# Nanobody changes against a putative pre-16S rRNA nuclease

The starting design was a 116-residue nanobody set against helices and an adjoining loop and strand of a putative pre-16S rRNA nuclease from a Flavobacteriales bacterium. All structures and binding effects here were computed, not measured.

Target: MGKILACDYGLRRIGIAITDELQMIASPLETVATNEIWEYLSRVIPAEQIEIVVVGEPKGLRGEATDATAAANNFAKRLPKRFDGVQVERVNEMFTSKMASRALVAGGAKKSQRQKKGEIDKISAAIILQDFLASRGSIF

Starting design: EVQLVESGGGLVQAGGSLRLSCAASGSTFNALRIGWYRQAPGKQRVVVASIFIDGLPFYSNSVKGRFTISRDNAKNTVYLQMNSLKPEDTAVYYCWLLTFDRKLYWGQGTQVTVSS

Numbering is sequential along each chain, not an antibody scheme. The binder's CDR2 lay against the helices, while its CDR3 reached the target's Ile25, Ser27 to Leu29, and Ile123. Framework residues Tyr37, Arg45 and Val47 surrounded the target's Met24. Both chains had an Arg102 and a Leu104.

## Round 1: D54Q

Asp54 in CDR2 formed a salt bridge with the target's Arg102. The verdict on D54Q was essentially unchanged predicted binding, and the starting sequence remained the working design. Gln54 found no stable partner, suggesting that the salt bridge contributed little.

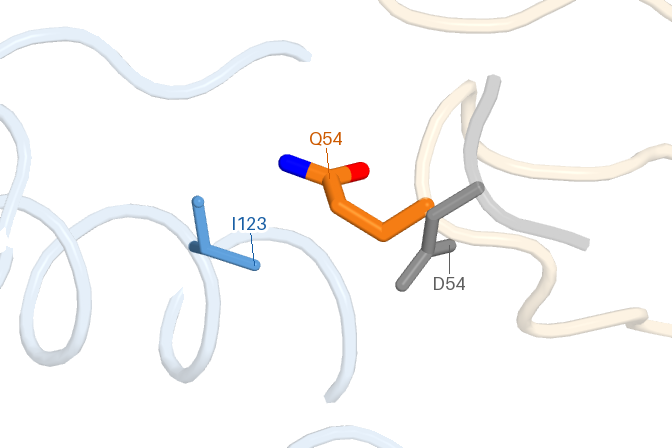
D54Q near the target's Ile123, with the old side chain gray, the new one orange and the target blue. Only one of the repeated predictions is pictured each time, with dashes for its possible hydrogen bonds; the text follows the consensus of the predictions, so the two can differ.

## Round 2: I53V and R102A

Ile53 in CDR2 touched the target's Ala106 and Gly107, and Arg102 in CDR3 lay along its Ser27, Pro28 and Leu29. With both shortened, predicted affinity fell, and the pair was dropped. The variant could not be placed reliably. Lost packing was a possible cause, at either position.

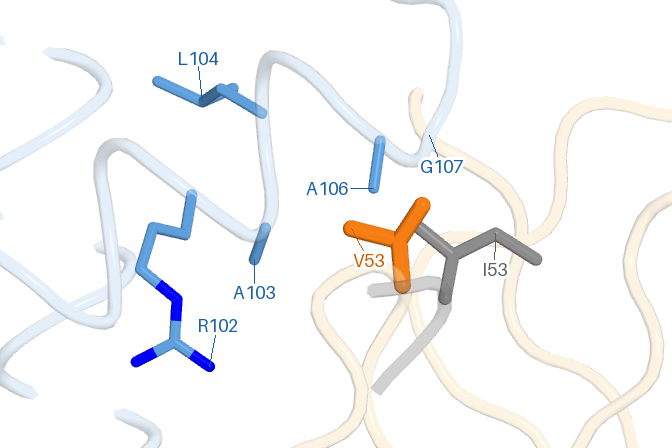
I53V overlaid on the earlier pose, with the target's Arg102, Ala103, Leu104, Ala106 and Gly107.

## Round 3: Y59L

Tyr59 in CDR2 only grazed the target's Ala134. Y59L was predicted to be about as effective a binder as the working design and was not kept. Leucine made the same marginal contact, so the ring probably mattered little.

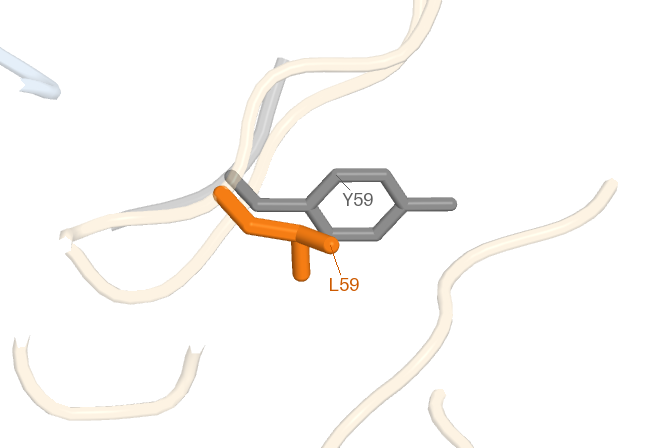
Y59L, with no target residue close enough to draw.

## Round 4: D54F and F58L

In CDR2, Asp54 paired with the target's Arg102, and Phe58 rested on its Ile127, Gln130 and Asp131. Here the two changes raised predicted binding, and the variant became the working design.

The binder shifted, bringing Phe54 onto the target's Leu104 and Leu56 onto its Ile127. Leu58 retained only the contact with Gln130, and several contacts elsewhere lapsed, including that between the binder's Phe100 and the target's Leu104. Trading a charge for a ring plausibly suited this hydrophobic helical surface, though neither change was made alone.

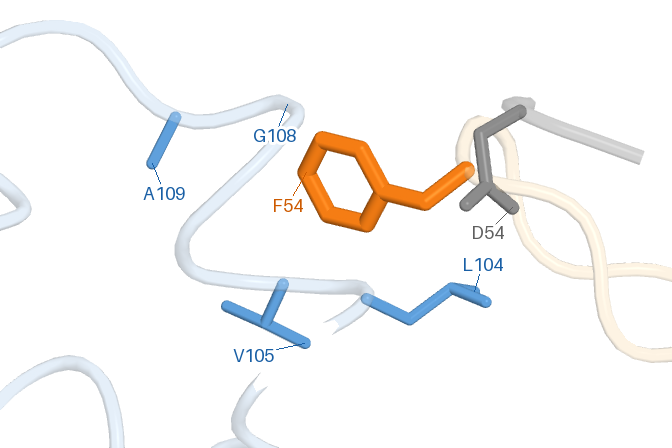
D54F with the target's Leu104, Val105, Gly108 and Ala109.

## Round 5: L32Y

Leu32 in CDR1 sat against the target's Pro28. In the L32Y mutant, predicted binding was greatly diminished, so leucine stayed. No dependable binding arrangement emerged. Tyrosine may have been too bulky for the space beside the proline.

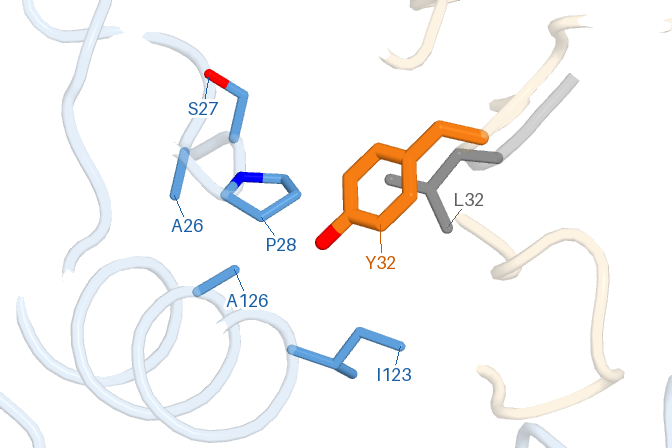
L32Y with the target's Ala26, Ser27, Pro28, Ile123 and Ala126.

## Round 6: F54S and R102L

The binder's Phe54 touched the target's Leu104, and the binder's Arg102 touched the target's Ser27 and Leu29. In the predictions, this variant performed far worse than the working design and was discarded. Its placement was uncertain. Removing a hydrophobic ring and a long charged side chain may have loosened two parts of the interface at once.

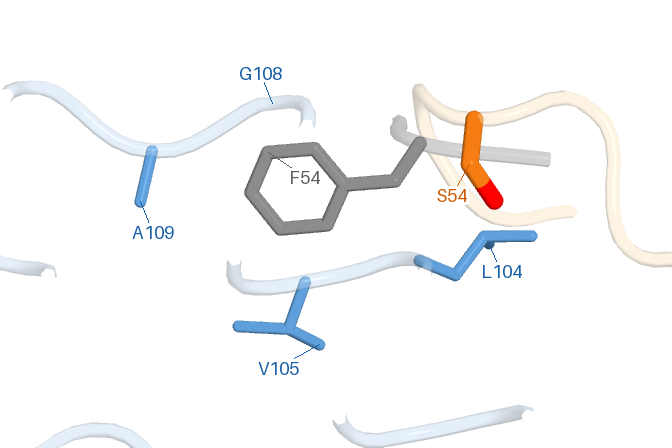
F54S overlaid on the earlier pose, with the target's Leu104, Val105, Gly108 and Ala109.

## Round 7: R33Y and R102I

Arg33 in CDR1 hydrogen-bonded to the target's Gln130 and Ala26 backbone, while the binder's Arg102 lay across the target's Ser27 and Leu29. The verdict was reduced predicted binding, and both arginines stayed.

Tyr33 preserved those hydrogen bonds, but Ile102 met the target's Pro28 instead. The binder moved, separating Phe54 from the target's Leu104 and Leu56 from its Ile127. That lost hydrophobic packing may explain the decline.

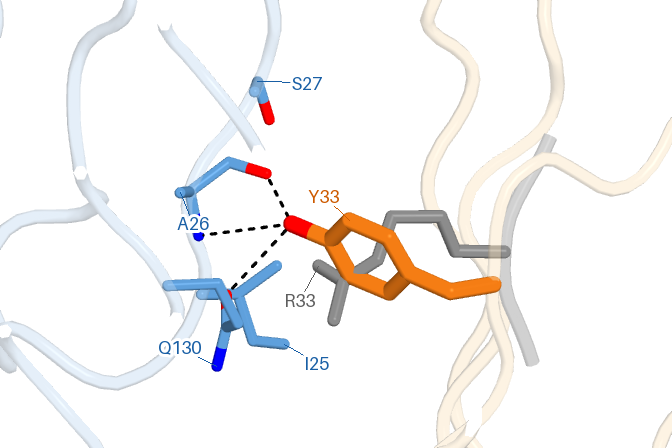
R33Y with the target's Ile25, Ala26, Ser27 and Gln130.

## Round 8: G55D

Gly55 in CDR2 had no consistent contact with the target. With aspartate there, modelled affinity fell, and glycine was retained. Asp55 also lacked a partner, and the binder's Phe52 gained contact with the target's Ala126, so the contacts did not explain the loss. The loop may have needed glycine's backbone freedom.

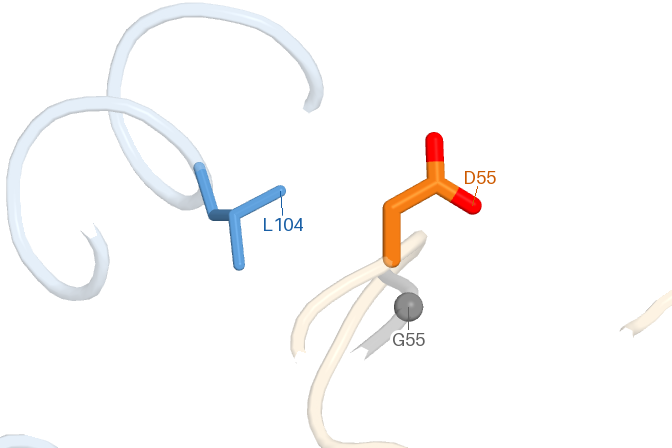
G55D near the target's Leu104.

## Round 9: F29L and L58P

Phe29 in CDR1 made no lasting target contact, whereas Leu58 leaned on the target's Gln130. The double variant was a weaker predicted binder than the working design and was set aside.

Neither new residue engaged the target. In a shifted pose, Leu32 gained the target's Ile123, but Leu56 lost its Ile127 contact and the binder's Trp106 left the target's Ile25. Proline may have distorted the backbone, or the smaller residue at 29 may have unsettled CDR1.

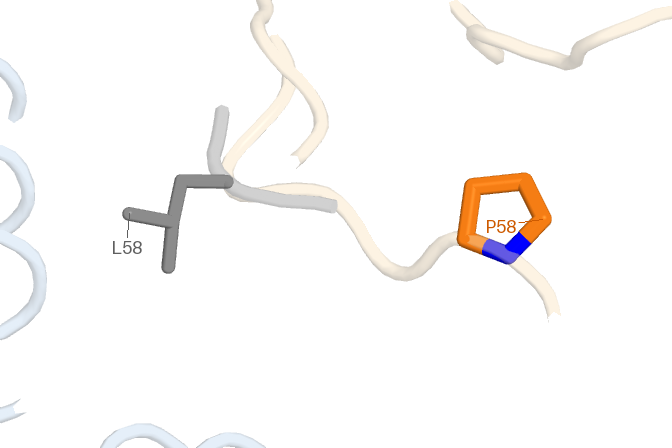
L58P, with no target residue within drawing range.

## Round 10: F54L

Phe54 rested against the target's Leu104. Here F54L lowered predicted binding, and phenylalanine was kept. The binder repositioned, with Leu54 meeting the target's Arg102 and Ala103. Ile53 and Phe100 gained contacts nearby, but Leu56 left the target's Ile127 and the binder's Arg102 left the target's Ser27. This single change suggested that hydrophobicity alone was insufficient, and that the ring's size or flat shape helped hold the pose.

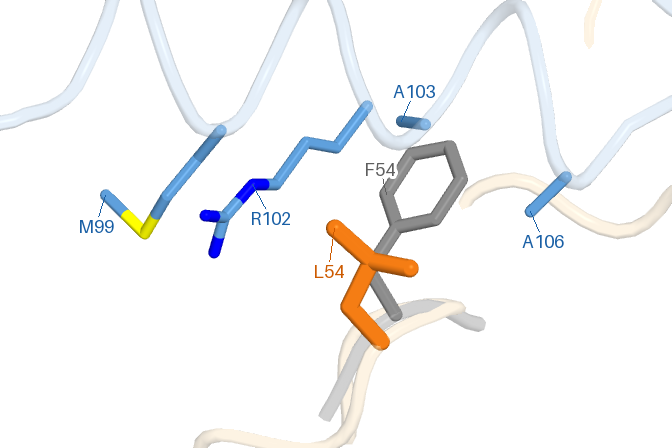
F54L with the target's Met99, Arg102, Ala103 and Ala106.

## Round 11: F100W and R102D

In CDR3, Phe100 had no stable partner in the working design, and Arg102 touched the target's Ser27 and Leu29. The variant was computed to perform worse than the working design and was not carried forward.

Trp100 reached the target's Arg114, Glu119 and Ile123, and Asp102 hydrogen-bonded to its Ser27. These additions perhaps failed to replace arginine's packing along the strand, although tryptophan could have carried its own cost.

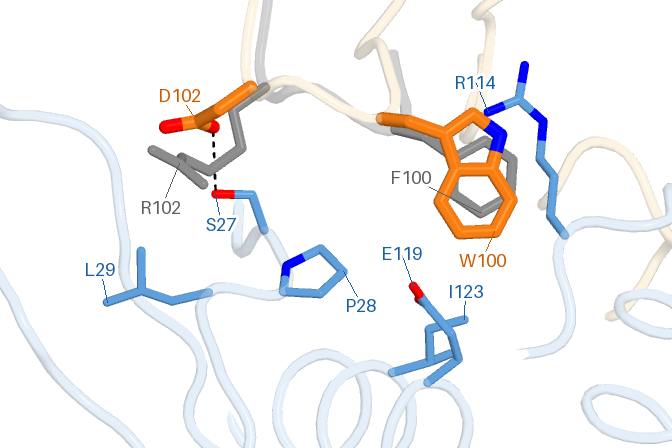
F100W and R102D with the target's Ser27, Pro28, Leu29, Arg114, Glu119 and Ile123.

## Round 12: F54V and G55L

Phe54 contacted the target's Leu104, while neighbouring Gly55 had no regular partner. Predicted binding of the double mutant was sharply diminished, and both changes were dropped. The modelling gave no trustworthy pose, but the result fitted the apparent preferences for a ring at 54 and glycine at 55.

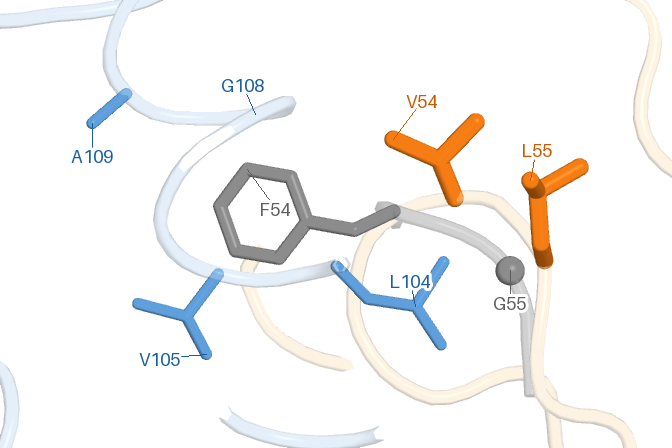
F54V and G55L with the target's Leu104, Val105, Gly108 and Ala109.

## Round 13: G55D and R102W

The binder's Gly55 made no persistent contact, and its Arg102 ran along the target's Ser27 and Leu29. This variant was predicted to perform far worse than the working design and was rejected. Its position on the target was unresolved. Since G55D alone had cost less, tryptophan probably added to the damage, perhaps by fitting the strand poorly.

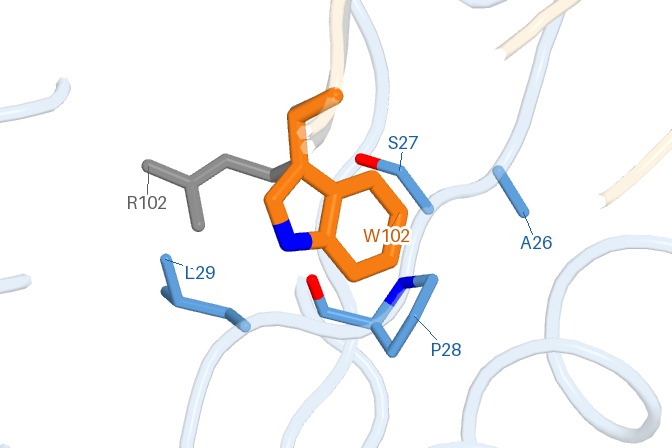
R102W overlaid on the earlier pose, with the target's Ala26, Ser27, Pro28 and Leu29.

## Round 14: F100Y

Phe100 in CDR3 had no settled contact with the target. The verdict on F100Y was greatly improved predicted binding, and it became the working design.

Tyr100 lay against the target's Arg114, which also hydrogen-bonded to the binder's Asn30. The binder's Arg45 and Leu56 gained the target's Leu22 and Leu104, respectively. The hydroxyl may have suited the ring to a partly polar edge of the site without tryptophan's bulk.

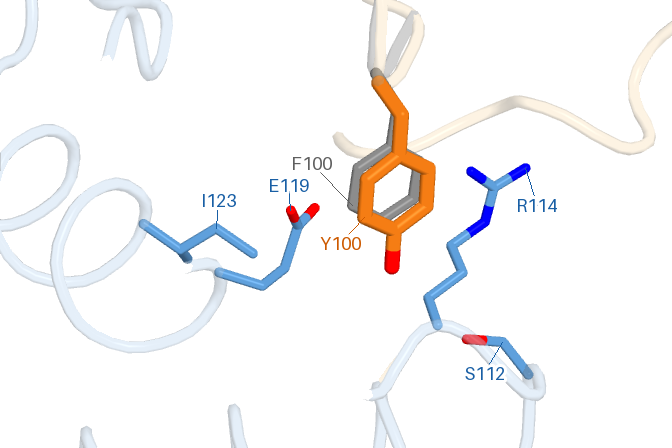
F100Y with the target's Ser112, Arg114, Glu119 and Ile123.

## Round 15: R33M and L58I

Arg33 hydrogen-bonded to the target's Ala26 backbone and Gln130, and Leu58 also touched that glutamine. With both replaced, predicted affinity rose, and the pair was kept.

Met33 gave up the hydrogen bonds but stayed against the target's Gln130, while Ile58 touched both Gln130 and Asp131. Phe54 gained the target's Ile123 and Ile127, and Val47 its Ala134. Asn30 and Tyr100 lost the target's Arg114, and Phe52 lost its Ile123. Closer hydrophobic packing probably outweighed these losses, though the two changes could not be credited separately.

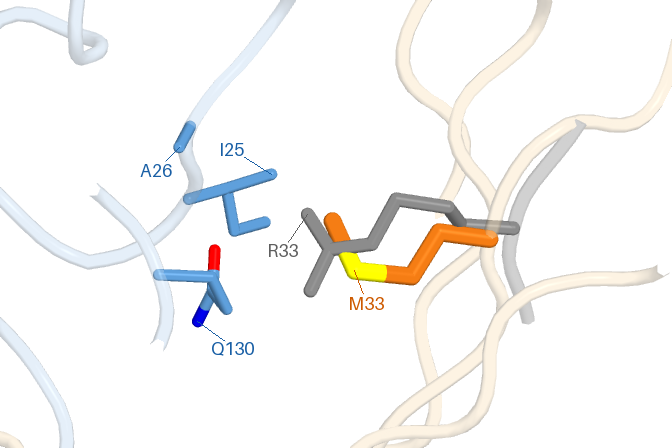
R33M with the target's Ile25, Ala26 and Gln130.

## Final design: R33M, D54F, F58I and F100Y

The round 15 variant was the best overall, with a confidently modelled interface and far better predicted binding than the start.

Final design: EVQLVESGGGLVQAGGSLRLSCAASGSTFNALMIGWYRQAPGKQRVVVASIFIFGLPIYSNSVKGRFTISRDNAKNTVYLQMNSLKPEDTAVYYCWLLTYDRKLYWGQGTQVTVSS

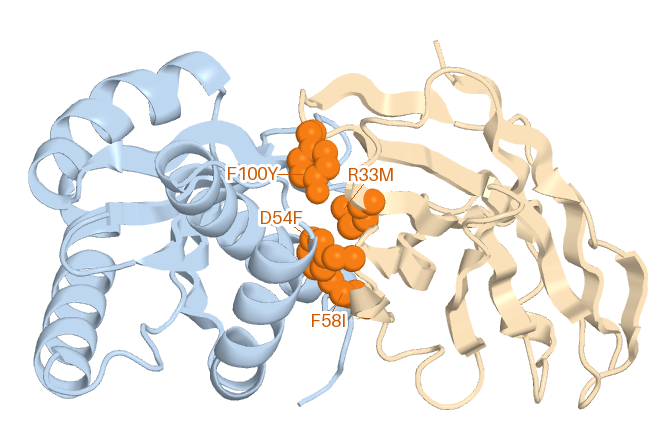
The final complex, with the target pale blue, the binder pale orange and side chains differing from the start as orange spheres.

## What the target wanted from a binder

The predictions favored hydrophobic coverage of the target's Leu104, Val105, Ile123 and Ile127, centred on the binder's Phe54 and supported by Phe52 and Leu56. Tyrosine at 100, finally resting against the target's Ile123, gave the clearest gain from a single change. Met33 and Ile58 together suited the surface around the target's Gln130.

The remaining interface rested on unchanged binder residues. Tyr37, Arg45 and Val47 enclosed the target's Met24, while Trp96, Leu98 and Leu104 covered its Ile25, and Asn61 made a backbone hydrogen bond to its Ala134.

The predictions also favored keeping the binder's long Arg102 along the strand, although every replacement came with another change. They disfavored enlarging Leu32 to tyrosine, shrinking Phe54, replacing Gly55, and combining proline at 58 with leucine at 29.